# Mutating a nanobody against a phytocyanin domain

The target is a phytocyanin domain-containing protein from Liliopsida.

Target sequence: MKKLILVVIWGTFLTGGQQRSAAVEHIVGNSTWTIPASNSYYNDWARNTTFLVGDDLVFKFETGFYDMIQVSREEYEGCRYENPYRSFVIGPAKITFREEGTFYYLCSFGNYCSLGMNFYVYVQA

Starting nanobody, numbered sequentially like the target: EVQLVESGGGLVQPGGSLRLSCAASGRGFGIYVAGWFRQAPGKGRELVASIRWGSGSTYYPDSVEGRFTISRDNAKRMVYLQMNSLRAEDTAVYYCAAEVITPGRRPPRYWGQGTQVTVSS

The two are predicted to dock like this:
């Protein structure tokens, strides 16, 4: 285990060498969906995680105090949510990835999105 | 630094009404969202209403929708819960909570001390 991890760090396994036999449940940010300490926290987590079709994404948040909104790339870049693809107002929320693609998420409360309650994921087949 | 104080609890007969108030005090803060929670003996704390401060948008769980109304007074920094058609199952300690912003800080949540509501069956 430890020896294999050290060998993989030099980069060749990051390009599609890994297969999993079971779907993974990803807890967003490995913790509660809330305003993070830094604006990059959730995207840093997402970039260090592999997402495959069939995996679950779990948002652990308190109903009534947070939400999760799936938006277009254009809306994501502006922290806008006028035409959401999906809205989750009851926590915790779970989504299953049904197709490959890039998916964008944010919280619509106050200025929370601009405070770092946003991220996107790349889902592979 | 920010303090929430509830009032308006008491004893009421089934079918009666109560209005809870929550005063938010302190310096240099805004409110993003406020809400009312309740905790019955032997049970966990549950949300019964929330309000987004800016838009005025509200949320209610099914158990109270149509009977409870949350509102706020921005100038007074007050949050209210109007409770109508009360039932024995509404008996609980009711707590006010708010997520606030102060300059240079991420918004912490503040809680009141709670106010008892008792509905005799």
């Amino acid at each position: 285990m430890k020896k294999l991890i050290l060998v993989v760090i030099w980069g060749t396994f990051l390009t599609g060498g890994q297969q999993r036999s079971a779907a993974v449940e990803h807890i967003v940010g490995n913790s509660t969906w809330t305003i993070p300490a830094s604006n990059s926290y959730y995207n840093d987590w997402a970039r260090n995680t592999t997402f495959l079709v069939g995996d679950d994404l779990v948002f652990k948040f308190e109903t009534g105090f947070y939400d999760m909104i799936q938006v277009s790339r254009e809306e994501y870049e502006g922290c806008r949510y006028e035409n959401p693809y999906r809205s989750f107002v009851i926590g915790p929320a779970k989504i299953t990835f049904r197709e490959e693609g890039t998916f964008y998420y944010l919280c619509s409360f106050g200025n929370y999105c601009s405070l770092g309650m946003n991220f996107y994921v790349y889902v592979q087949a | 630094e920010v303090q929430l104080v509830e009032s308006g609890g008491g004893l009421v007969q089934p079918g009666g009404s109560l209005r809870l108030s929550c005063a938010a005090s302190g310096r240099g803060f805004g409110i993003y969202v406020a809400g009312w929670f309740r905790q019955a003996p032997g049970k966990g704390r549950e949300l019964v209403a929330s309000i987004r401060w800016g838009s005025g948008s509200t949320y209610y769980p099914d158990s109270v929708e149509g009977r409870f109304t949350i509102s706020r007074d921005n100038a007074k920094r007050m949050v209210y819960l109007q409770m109508n058609s009360l039932r024995a199952e509404d008996t609980a300690v009711y707590y006010c909570a708010a997520e606030v912003i102060t300059p240079g800080r991420r918004p912490p949540r503040y809680w009141g001390q709670g106010t008892q509501v008792t509905v005799s069956s």

All structures and effects on binding here are a prediction model's estimates, and none was measured.

## CDR3 and CDR1 contacts

Step 1 put aspartate in place of the nanobody's Glu99 and isoleucine in place of Val100, both in CDR3. The modelled interaction got weaker. Glu99 had rested against the target's Phe65 and hydrogen-bonded to its Tyr66 and Tyr112, while Val100 had no consistent partner. The variant could not be placed reliably, and neither mutation could be singled out.

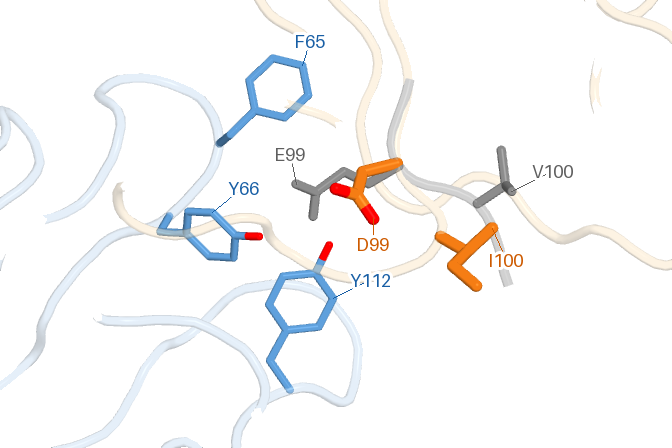
Asp99 and Ile100 overlaid on the earlier pose near Phe65, Tyr66 and Tyr112, with old side chains gray, new ones orange and target residues blue. Only one of the repeated predictions is pictured each time, with dashes for its possible hydrogen bonds; only those that persist from model to model count as bonds in the text.

Step 2, leucine in place of Glu99, was predicted to be strongly deleterious. No dependable binding mode emerged. Leucine is similar in size but cannot accept hydrogen bonds from the target's tyrosines, which suggested that polarity mattered here.

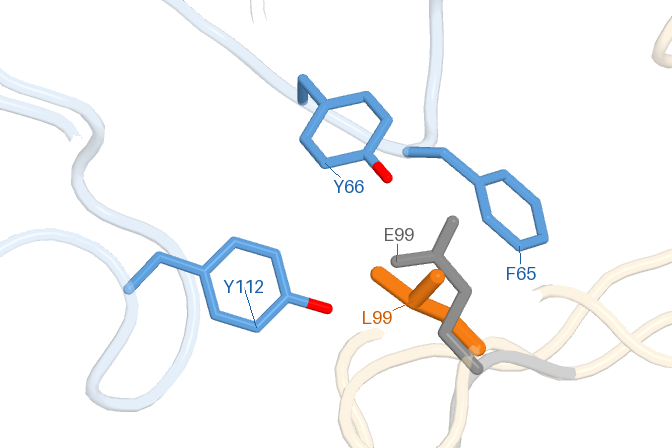
Leu99 overlaid on the earlier pose, with the target's Phe65, Tyr66 and Tyr112.

With glycine in place of CDR1's Tyr32 in step 3, the modelled interaction weakened. The tyrosine had lain against the target's Gly110, Asn111 and Tyr112 and hydrogen-bonded to Asn111. Glycine has no side chain to cover that surface, a likely reason the pose became uncertain.

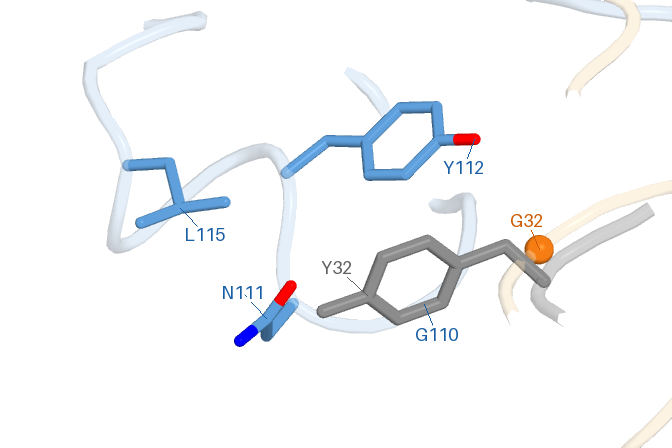
Gly32 overlaid on the earlier pose, with the target's Gly110, Asn111 and Tyr112.

Step 4 put leucine in place of Arg106 in CDR3, and the modelled interaction became much weaker. Arginine had leaned on the target's Ile35 and hydrogen-bonded to Asn39 and the backbone of Pro36, Ala37 and Leu115. Leucine's side chain cannot donate such bonds, perhaps explaining why no convincing pose remained.

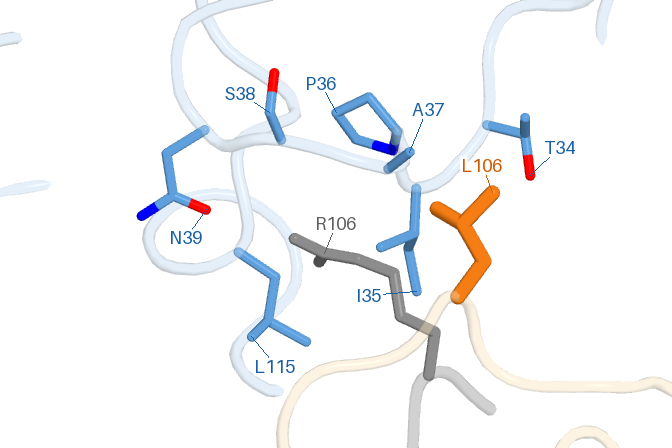
Leu106 overlaid on the earlier pose, with the target's Ile35, Pro36, Ala37, Asn39 and Leu115.

Step 5 combined phenylalanine in place of Tyr32, aspartate in place of Glu99 and lysine in place of CDR3's Pro108. Together they were predicted to be beneficial, and this variant replaced the starting design as the parent sequence. Phe32 kept the packing on the target's Gly110, Asn111 and Tyr112 but lost the hydrogen bond. Asp99 still met Phe65 and bonded to Tyr112, though no longer to Tyr66. Position 108 had no regular contact before or after.

These contacts did not explain the gain, and no single mutation could take the credit. Asp99 had also appeared in step 1, so its companion mutations evidently mattered.

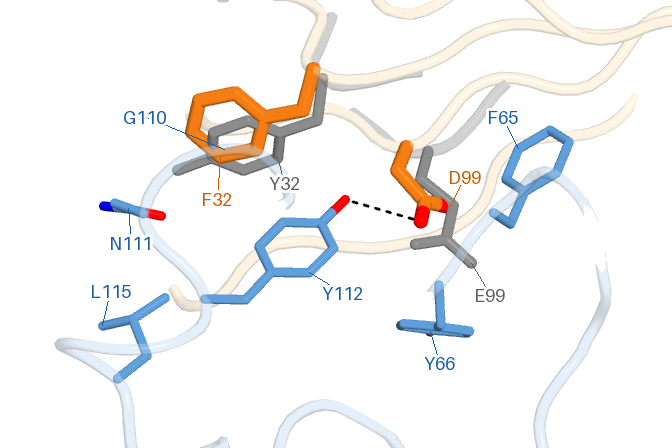
Phe32 and Asp99 with the target's Phe65, Tyr66, Gly110, Asn111 and Tyr112.

Tyrosine in place of Asp99, in step 6, made the modelled interaction far weaker. The binding mode was left unresolved. Tyrosine can form hydrogen bonds, but it is uncharged and probably too bulky for the space beside the target's Phe65 and Tyr112.

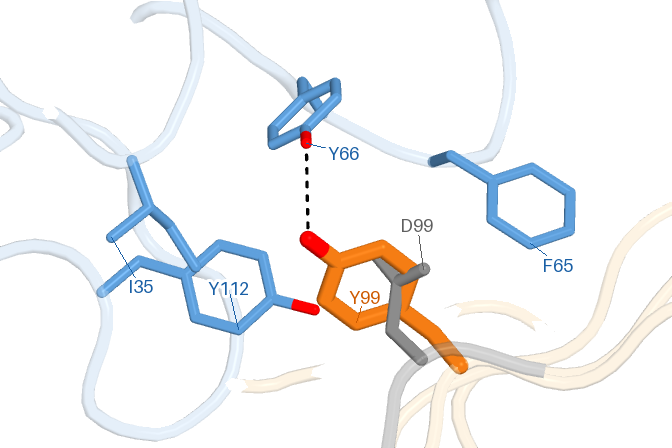
Tyr99 with the target's Phe65, Tyr66 and Tyr112.

Step 7 tried arginine in place of Phe32, a mutation predicted to be highly deleterious. The nanobody had no trustworthy placement. A flexible, charged chain was presumably a poor substitute for a flat ring against the target's uncharged Gly110, Asn111 and Tyr112.

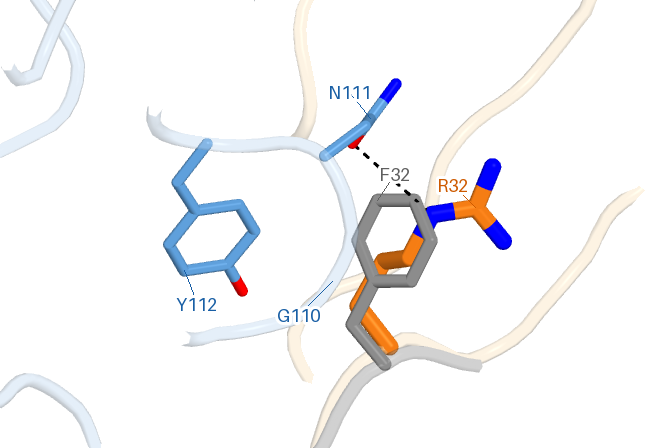
Arg32 with the target's Gly110, Asn111 and Tyr112.

In step 8, leucine in place of Phe32 came with isoleucine in place of CDR3's Arg109. The modelled interaction weakened sharply, leaving no clear pose. Phe32's ring was gone, as was Arg109, which had formed a salt bridge with the target's Glu62 and lain against Phe65. Either loss could have been responsible.

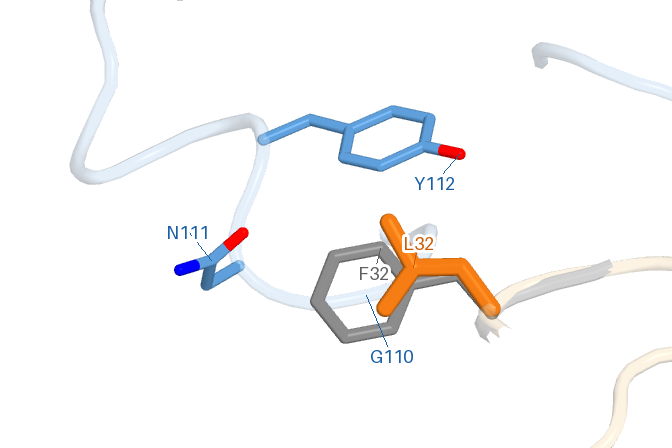
Leu32 overlaid on the earlier pose, with the target's Gly110, Asn111 and Tyr112.

## The middle of CDR3 and the CDR2 face

Step 9 put serine in place of Pro103 in CDR3. The modelled interaction got stronger, and the variant became the parent sequence. Neither residue consistently touched the target, so contacts offered no explanation. Removing proline's backbone constraint may have let the loop settle differently.

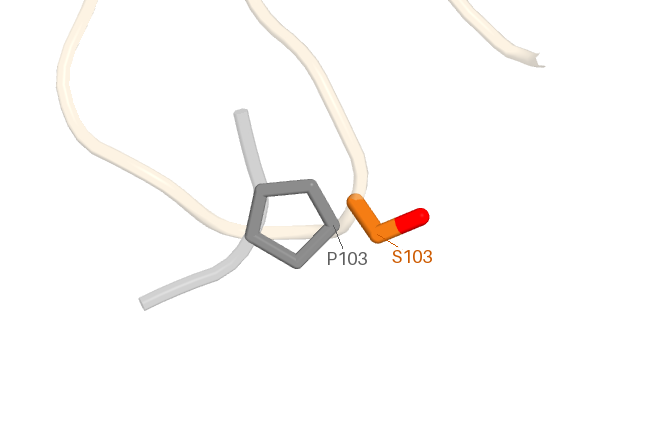
Ser103, with no target residue close enough to be drawn.

Step 10 brought proline in place of CDR2's Ser50, serine in place of Asp99 and leucine in place of CDR3's Ile101. The combination was predicted to be strongly deleterious. Ser50 had nestled against the target's Gly64 and Phe65 and hydrogen-bonded to the Gly64 backbone, whereas proline kept only the packing on Gly64. Ser99 merely grazed Phe65 and Tyr112, without aspartate's hydrogen bond, and Leu101 lost a faint contact with Asn111. The lost bonds were plausible causes, but their effects could not be separated.

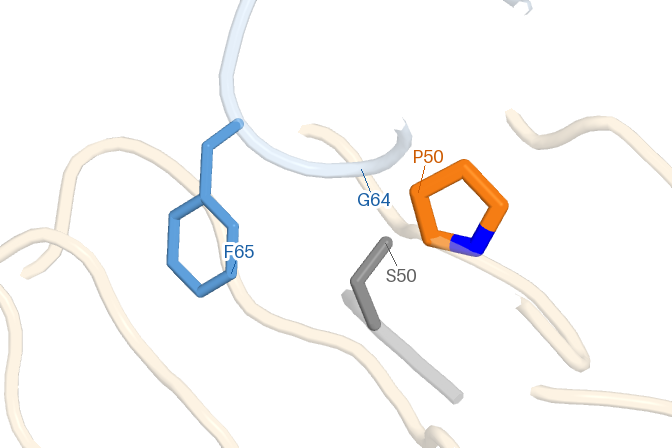
Pro50 with the target's Gly64 and Phe65.

Valine in place of Ile101 and glycine in place of Arg105, both in CDR3, strengthened the modelled interaction in step 11. Both were carried into the parent sequence. Ile101 had only brushed the target's Asn111, and neither Val101 nor either residue at 105 made a lasting contact. An indirect effect on loop shape was possible, but the contacts did not account for the gain.

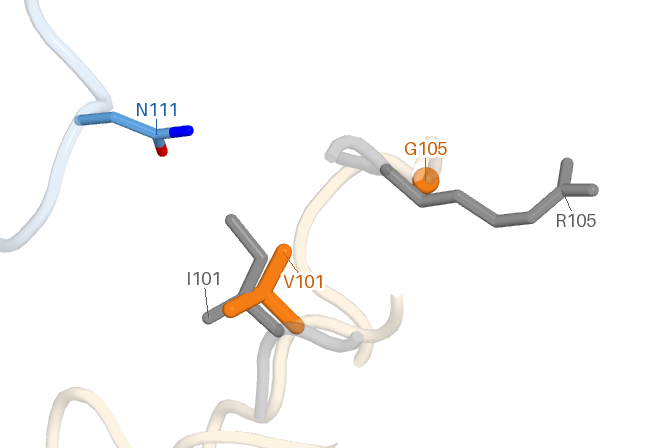
Val101 and Gly105 with the target's Asn111.

Step 12, valine in place of Ser50, was predicted to be very deleterious. The pose could no longer be defined with confidence. Valine lacks a hydroxyl to bond with the target's Gly64 backbone, and its branched shape may have crowded Gly64 and Phe65.

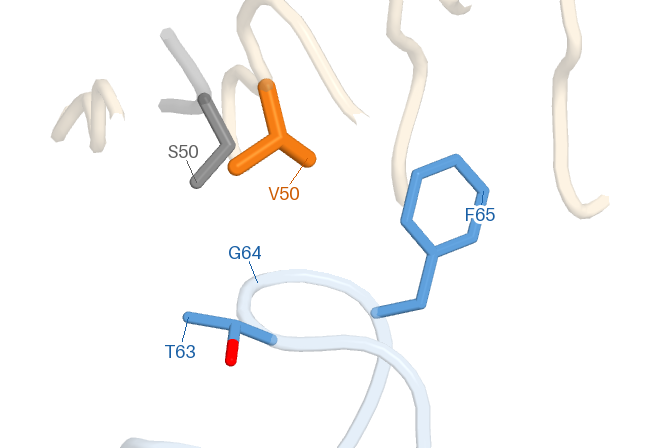
Val50 with the target's Thr63, Gly64 and Phe65.

## The Pro36 loop and the aromatic patches

With lysine in place of Arg106 in step 13, the modelled interaction got weaker. In the parent sequence, arginine now hydrogen-bonded only to the backbone of the target's Pro36. Lysine kept that bond and also reached the Ala37 backbone, so the contacts did not explain the decline. Arginine's broad, flat tip may suit this loop in a way that positive charge alone does not.

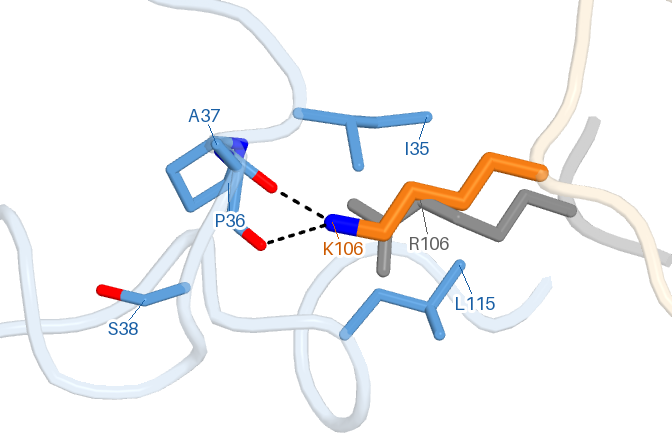
Lys106 with the target's Ile35, Pro36, Ala37 and Leu115.

Step 14 put phenylalanine in place of Asp99, and the modelled interaction weakened greatly. No reliable arrangement was found. The ring could not reproduce aspartate's hydrogen bond to the target's Tyr112 and, like tyrosine earlier, was probably too large.

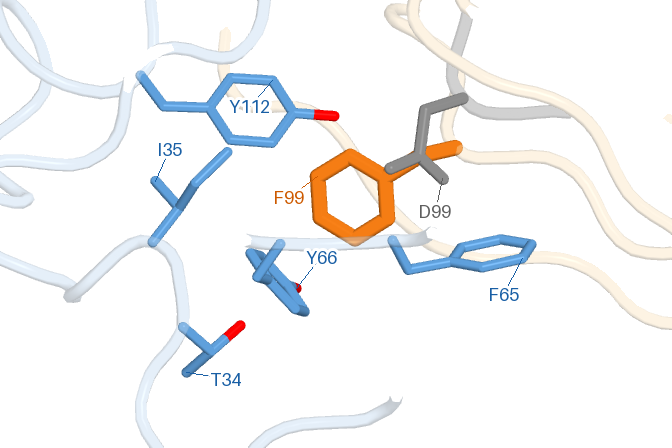
Phe99 with the target's Phe65, Tyr66 and Tyr112.

Step 15 combined tyrosine in place of Phe32, aspartate in place of Ser50 and tyrosine in place of CDR2's Arg52. This was predicted to be severely deleterious, with the binding mode left in doubt. Arg52 had formed a salt bridge with the target's Asp67, hydrogen-bonded to Ser108's side chain and backbone, and rested on Phe109. Tyrosine cannot supply that charge, and Asp50 would be a poor hydrogen-bond donor to Gly64. Since the starting design had accommodated Tyr32, the CDR2 mutations were the likelier causes.

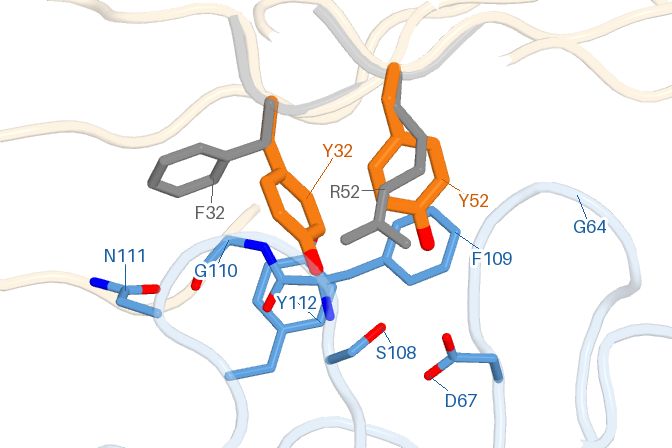
Tyr52 and Tyr32 overlaid on the earlier pose, with the target's Asp67, Ser108, Phe109 and Tyr112.

In step 16, phenylalanine in place of Arg106 left the modelled interaction much weaker. The ring settled against the target's Ile35 and Leu115, but the bond to the Pro36 backbone vanished, as did Arg52's bond to the Ser108 backbone elsewhere. The new hydrophobic contacts apparently did not compensate.

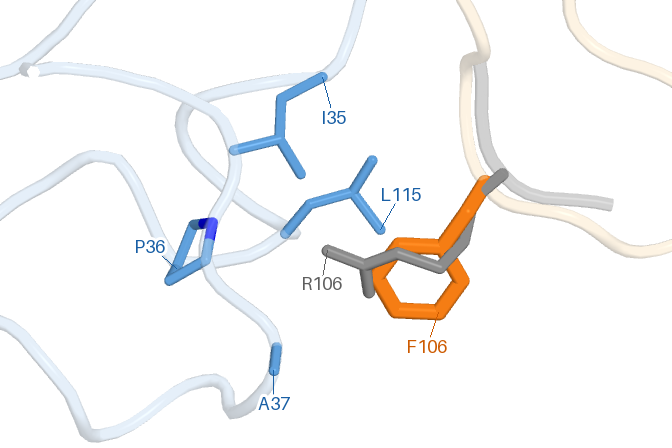
Phe106 with the target's Ile35, Pro36, Ala37 and Leu115.

## The whole interface

The best design came from step 11 and carried Phe32, Asp99, Val101, Ser103, Gly105 and Lys108. Its modelled interaction was far stronger than the starting design's, and its interface was predicted with moderate confidence.

Final sequence: EVQLVESGGGLVQPGGSLRLSCAASGRGFGIFVAGWFRQAPGKGRELVASIRWGSGSTYYPDSVEGRFTISRDNAKRMVYLQMNSLRAEDTAVYYCAADVVTSGGRPKRYWGQGTQVTVSS

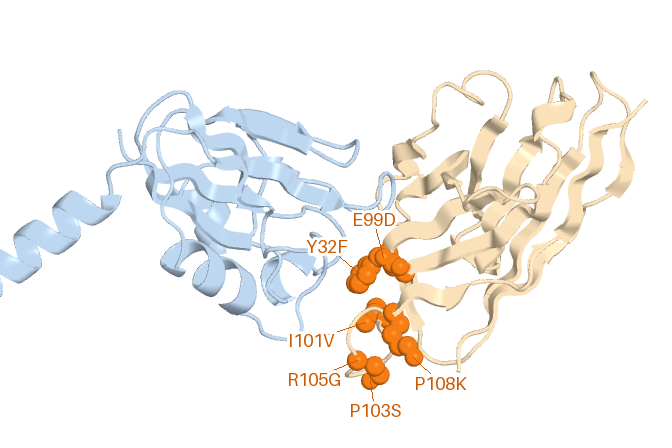
The final complex, with the target pale blue, the nanobody pale orange and mutated side chains as orange spheres.

The predictions favor a binder that surrounds the target's Phe65, here using Val33, Phe37, Leu47, Ser50, Asp99 and Arg109. They favor an aromatic ring at binder position 32 against the target's Gly110 to Tyr112, a small hydroxyl at 50 for the Gly64 backbone, an acidic side chain at 99 for Tyr112, and arginine at 106 for the Pro36 backbone. The binder's Arg52 and Arg109, paired with the target's Asp67 and Glu62, also look worth keeping, though neither was mutated alone.

The predictions disfavor glycine or arginine at 32, valine at 50, leucine or aromatic rings at 99, and hydrophobic residues or even lysine at 106. Every predicted gain included a mutation at a CDR3 position with little or no target contact, making those positions reasonable places to explore.